A minibinder against a Rhizobium DUF2274 domain-containing protein

The starting design was a 72-residue helical minibinder that rested its first and third helices on the target, a DUF2274 domain-containing protein from Rhizobium (possibly one domain of it). All structures and binding outcomes here were computed, and none was measured experimentally.

Target: MFSDQGKGPPPKGPMDPELLEIIYKNVEMVHKAARLKTPPHKLAVIAAEMYNELLGRVVDVRDRAIVEAVIPILGNELRKRLLEATSEPGSGKRSAS

Starting design: SSEEKRERRRALLRFARILIRDFFPEDGGLSSEEIEELIKELEDLIDELIERGVPLVEIVKAIVEVIERYKQ

The two are predicted to dock like this:
Amino acid sequence: MFSDQGKGPPPKGPMDPELLEIIYKNVEMVHKAARLKTPPHKLAVIAAEMYNELLGRVVDVRDRAIVEAVIPILGNELRKRLLEATSEPGSGKRSAS
Amino acid sequence: SSEEKRERRRALLRFARILIRDFFPEDGGLSSEEIEELIKELEDLIDELIERGVPLVEIVKAIVEVIERYKQ
């Protein structure tokens, strides 16, 4: 049986009232910067998924300094995915090469 | 614990209010009364799902489902 330090069952206990809001605003801001009109129901699910991703990356979500450092990293990863998905206008990847 | 459940409840209700604003922007057409009614419904839903230990993503999906009913 492996020792599951910090990667055991996600803590279902304390949830910071502000943390989910911070994550959602980050997700919203990333989509707005990508000029996407993503509906709120998708933003909400992405925020919940990002919160779970945060739980998988930090040992203790109550460590505000680490959480606040990780959120922008997750947001930047989301931003990169969104920018690649939208591609630059007029620069479609047709089989020209 | 009951303290952890209260914190989760507060976080999810705060999040729900943000979602309501995004679903129904100033031009969105829900009255203050309808918003209060929606929030009361979400309070009951969130309390039930937290008590049952439902995972966060599933709670958020349920919240969105309720809000979408008011959109139609």

Binder helix 1 ran from the target's loop residues Pro14 and Met15 along a helical face bearing Pro17, Leu20, Glu21 and Tyr24. Helix 3 covered the target's His41, Ala44, Val45, Ala48, Glu49 and Tyr51. Each step altered the working design, the best one found up to that point, and was judged against it.

Step 1. Valine was put in place of the binder's Arg14, which formed a salt bridge with target Glu21, and asparagine in place of Ile18, which lay against target Glu21 and Tyr24. The modelled interface deteriorated, and no reliable pose emerged. Losing either the charge pair or the nonpolar cover on the tyrosine could have been responsible.

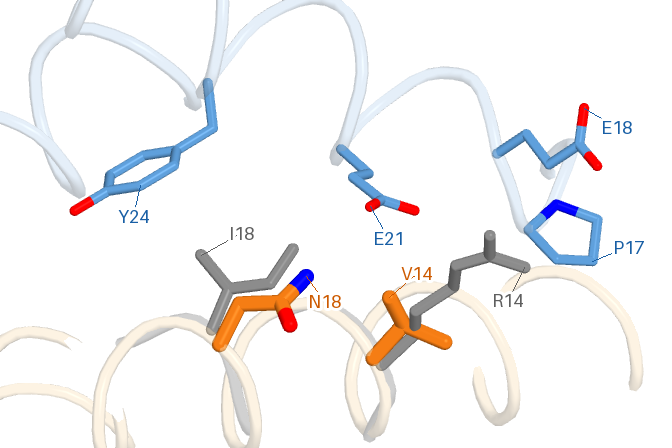
Val14 and Asn18 overlaid on the earlier pose near target Pro17, Glu18, Glu21 and Tyr24, with old side chains gray, new ones orange and target residues blue. Throughout, dashed lines are the polar contacts of just the one model drawn; the text follows the consensus of the predictions, so the two can differ.

Step 2. The binder received isoleucine in place of Glu7, which grazed target Pro14, Met15 and Pro17, and valine in place of Leu12, which brushed target Leu20. The calculation strongly disfavored the pair and could not place the binder with confidence. Such marginal contacts do not explain the loss, although both new residues are β-branched and may have suited the helix poorly.

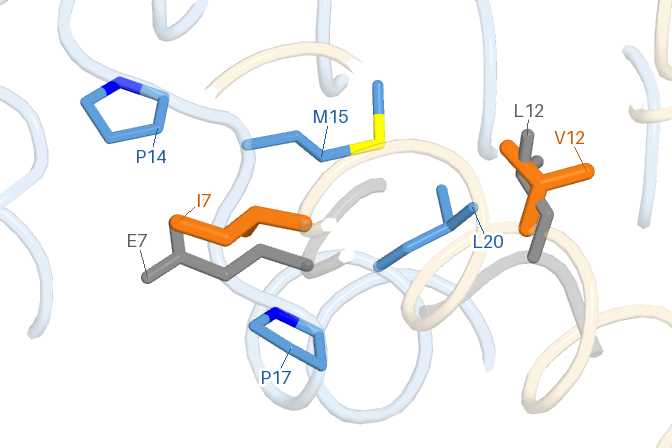
Ile7 and Val12 with target Pro14, Met15, Pro17 and Leu20.

Step 3. Phenylalanine was introduced in place of binder Ile18, over target Glu21 and Tyr24, together with aspartate in place of Glu65, which had no stable contact with the target. The modelled interface improved, and the variant became the working design. Phe18 kept both neighbors and also reached target Lys25. Binder Arg14 gained target Pro17, while Phe15 lost target Ala44 and Asp22 lost target Pro40. The broader ring plausibly covered the helix face better, but its effect was not separated from that of Asp65.

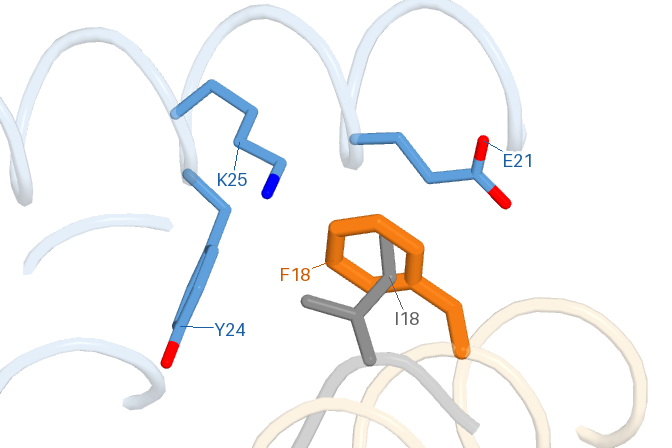
Phe18 in place of isoleucine, with target Glu21, Tyr24 and Lys25.

Step 4. On binder helix 3, phenylalanine stood in place of Val57, which sat against target Ala48 and Glu49. This was predicted to be severely damaging, leaving no dependable pose. The helices probably approached too closely here to admit a ring.

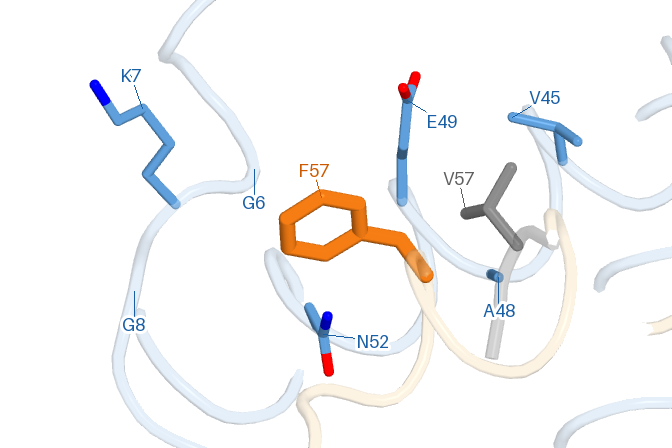
Phe57 in place of valine, with target Val45, Ala48, Glu49 and Asn52 among the residues drawn.

Step 5. Serine was tried in place of binder Ala11, which nestled against target Met15 and Pro17. By the model, the variant was far less likely to bind, and its placement was uncertain. A hydroxyl in this nonpolar spot may have given up water without finding a hydrogen-bond partner.

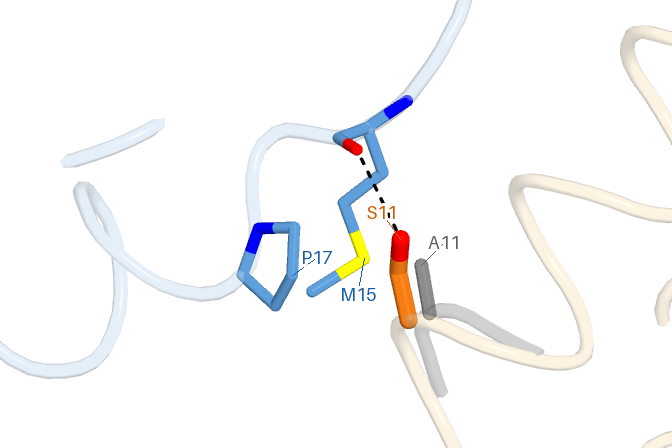
Ser11 in place of alanine, with target Met15 and Pro17.

Step 6. Glutamate went in place of binder Arg8, which had touched target Met15 at the start but no longer made a consistent contact. The substitution was computed to be highly favorable and was carried forward. Glu8 lay against target Pro14 and hydrogen-bonded to the backbone of Met15, and binder Glu7 also settled onto Pro14. The shorter side chain, with no positive charge, apparently fitted this loop better than arginine.

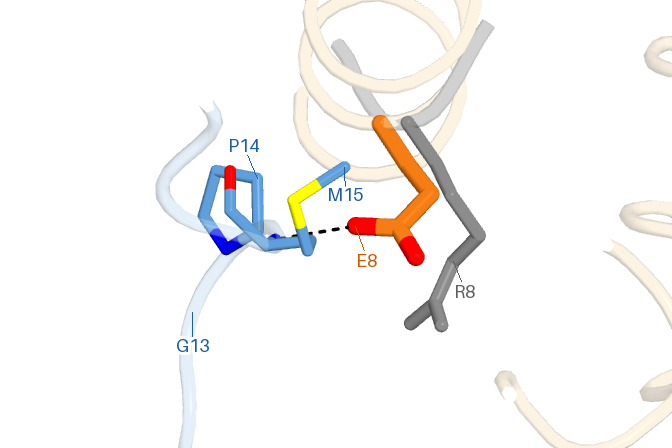
Glu8 in place of arginine, with target Gly13, Pro14 and Met15.

Step 7. Lysine was put in place of binder Phe18, which spanned target Glu21, Tyr24 and Lys25. The modelled interface deteriorated sharply, with no trustworthy pose. Although lysine might have paired with Glu21, it removed a broad nonpolar surface and brought a like charge near Lys25, either of which could account for the result.

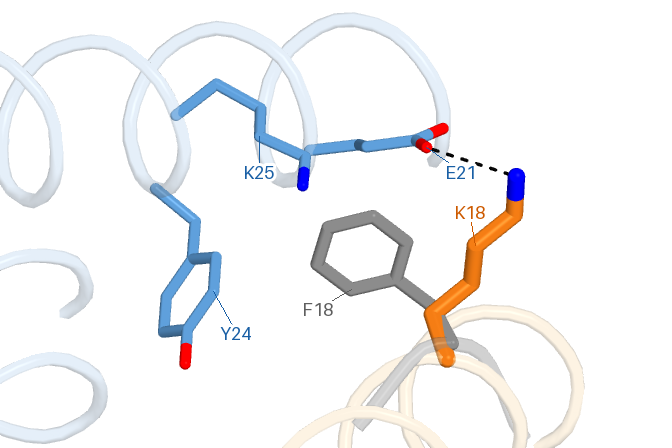
Lys18 in place of phenylalanine, with target Glu21, Tyr24 and Lys25.

Step 8. The next variant carried lysine in place of binder Asp22, which touched and hydrogen-bonded to target Tyr24 but lay close to the similarly charged Glu28. The calculation favored this substitution, and it joined the working design. Lys22 gave up the hydrogen bond, stayed against Tyr24 and formed a salt bridge with Glu28. Turning repulsion into attraction was the likely benefit.

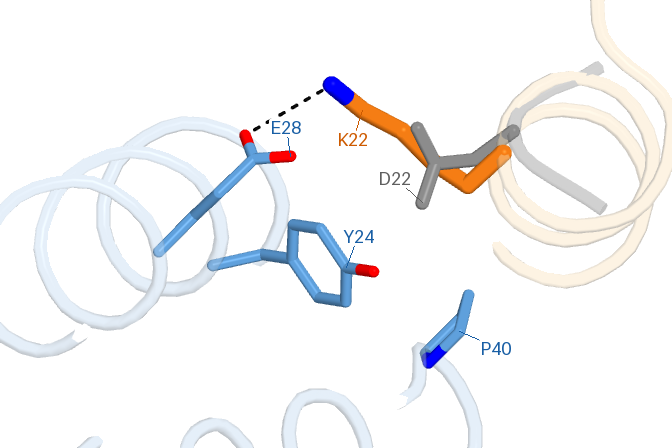
Lys22 in place of aspartate, with target Tyr24, Glu28 and Pro40.

Step 9. Asparagine in place of binder Leu12, which by now contacted target Met15, was combined with alanine in place of Val64, which rested on target His41. The pair was predicted to be tolerated, without gain, and was not kept. Both contacts persisted, and binder Asp65 acquired a hydrogen bond to His41. Neither position seemed to depend on its original nonpolar bulk.

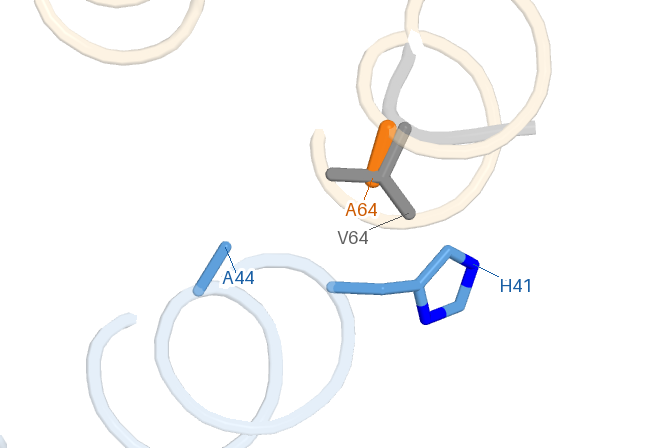
Ala64 in place of valine, with target His41 and Ala44.

Step 10. Glutamate was placed where the binder's Lys61 had leaned on target Val45. The modelled interface was essentially unchanged, so lysine stayed. Glu61 touched the same valine, suggesting that the contact relied on the aliphatic stem and not the terminal charge.

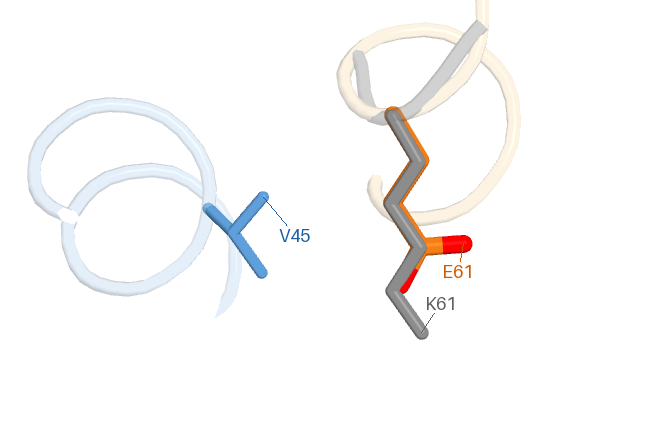
Glu61 in place of lysine, with target Val45.

Step 11. On binder helix 2, arginine was introduced in place of Glu48, which made no lasting contact with the target. The charge reversal was computed to be neutral and was not adopted. Arg48 likewise stayed clear of the target, which presumably explains the indifference.

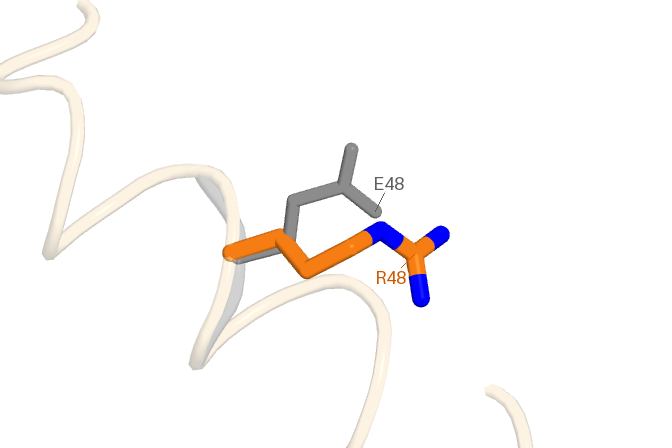
Arg48 in place of glutamate, with no target residue near enough to be drawn.

Step 12. Glutamine was put in place of binder Glu8, which contacted target Pro14 and the Met15 backbone, and glutamate in place of Leu19, which lay on target Tyr24 and Ala44. The model found this variant much less likely to bind and settled on no convincing pose. Burying a carboxylate in the leucine's nonpolar pocket was the more plausible cause, though neither substitution was tested alone.

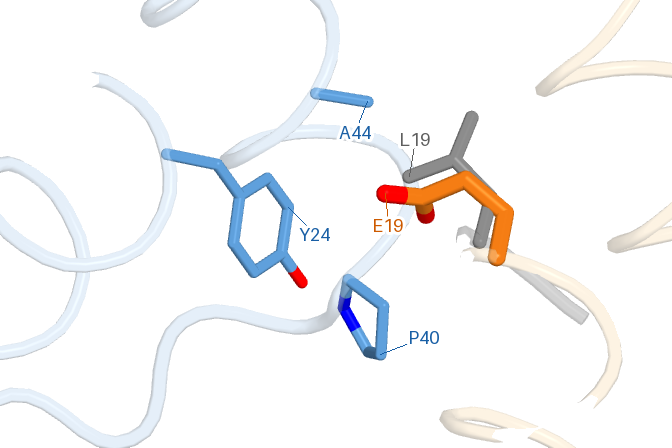
Glu19 in place of leucine, overlaid on the earlier pose with target Tyr24, Pro40 and Ala44.

Step 13. Isoleucine stood in place of Leu30, a binder loop residue with no regular target contact. The calculation had no preference, and leucine was retained. Ile30 also lay outside the interface, where so conservative an exchange would be expected to matter little.

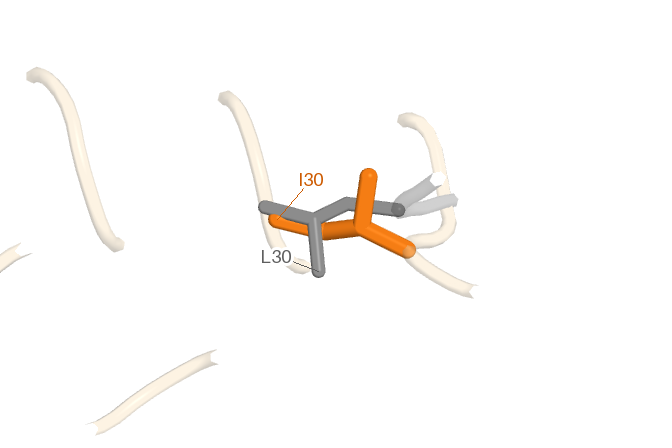
Ile30 in place of leucine, with no target residue within drawing range.

Step 14. The binder received methionine in place of Glu8, its hydrogen-bonding link to the target's Pro14–Met15 loop, and alanine in place of Val64, beside target His41. The combination was computed to be about as favorable as the working design, which remained in place. Met8 lost the hydrogen bond but lay against both loop residues, and Ala64 still touched His41. Binder Arg14 gained a salt bridge with target Glu18, and Asp65 a hydrogen bond to His41. The bond to the loop therefore appeared replaceable, perhaps by nonpolar packing or by these added contacts.

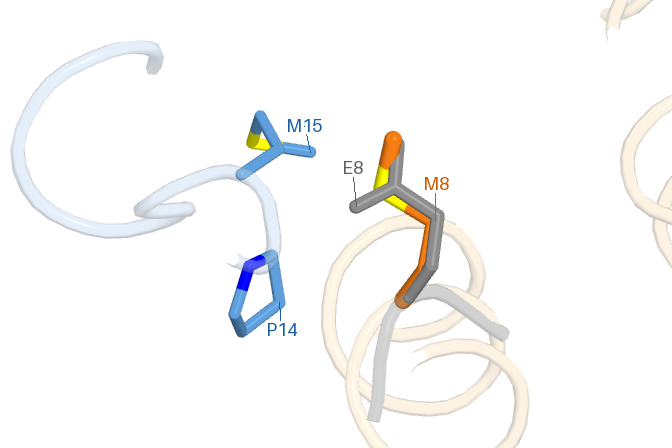
Met8 in place of glutamate, with target Pro14 and Met15.

Step 15. Alanine was tried in place of binder Glu7, which rested on target Pro14. It was predicted to be tolerated but no better, and was set aside. Ala7 still reached the proline, so the carboxylate probably contributed little.

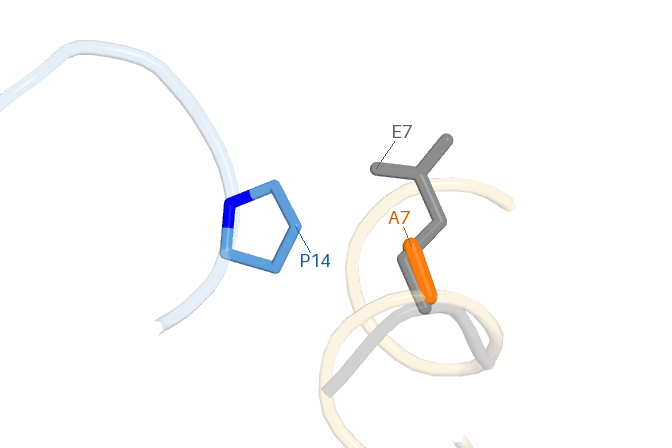
Ala7 in place of glutamate, with target Pro14.

Step 16. Alanine in place of binder Val64, next to target His41, was examined alone. The modelled interface neither improved nor deteriorated appreciably, and valine was kept. Ala64 maintained the contact, indicating that a methyl group probably sufficed here.

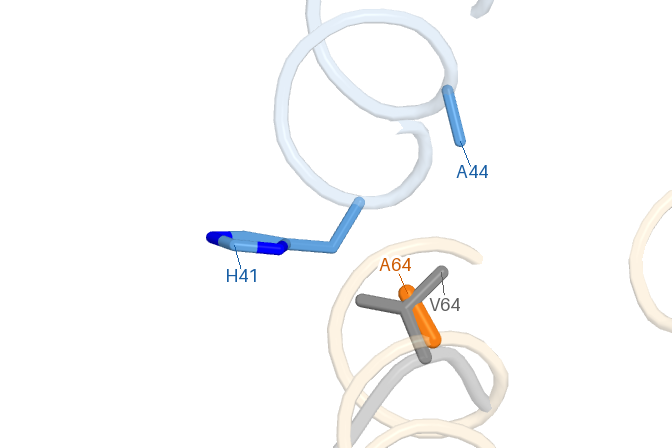
Ala64 as the sole substitution, with target His41 and Ala44.

The best design overall was the one reached in step 8, carrying Glu8, Phe18, Lys22 and Asp65. Its interface was predicted with confidence, and the calculation favored it strongly over the start.

Final design: SSEEKREERRALLRFARFLIRKFFPEDGGLSSEEIEELIKELEDLIDELIERGVPLVEIVKAIVDVIERYKQ

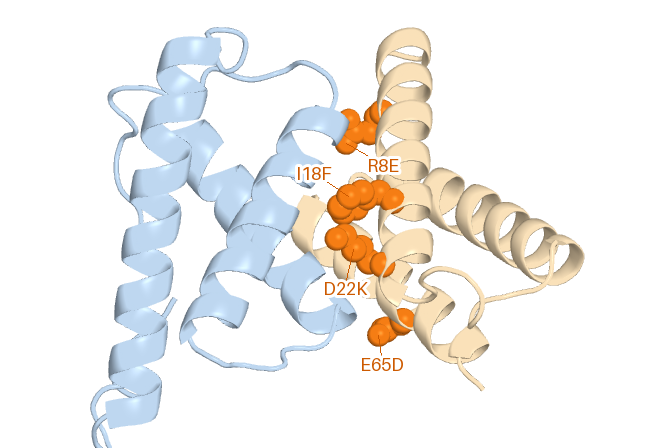
The final complex, with the target pale blue, the binder pale orange and side chains that differ from the start shown as orange spheres.

Taken together, the predictions favored a nonpolar center with matched polar groups at its edges. On binder helix 1, this meant a small nonpolar residue at 11 against target Met15 and Pro17, an aromatic ring at 18 across target Glu21, Tyr24 and Lys25, and probably a hydrophobic residue at 19 against target Tyr24 and Ala44. At the edges, glutamate at binder position 8 suited the target loop, with methionine a possible alternative, and lysine at 22 complemented target Glu28. Binder Arg14 paired with target Glu21, though its contribution was never isolated. Helix 3 appeared to need a compact side chain at 57, opposite target Ala48, whereas positions 61 and 64 were more permissive. The binder's Phe15, Phe23, Leu56, Val60 and Glu68 also lined the interface but were never varied.

The calculation disfavored a hydroxyl at binder position 11, lysine at 18, an acid at 22 and a bulky ring at 57. With less certainty, because the substitutions came in pairs, it also argued against asparagine at 18, an acid at 19 and β-branched residues at 7 and 12.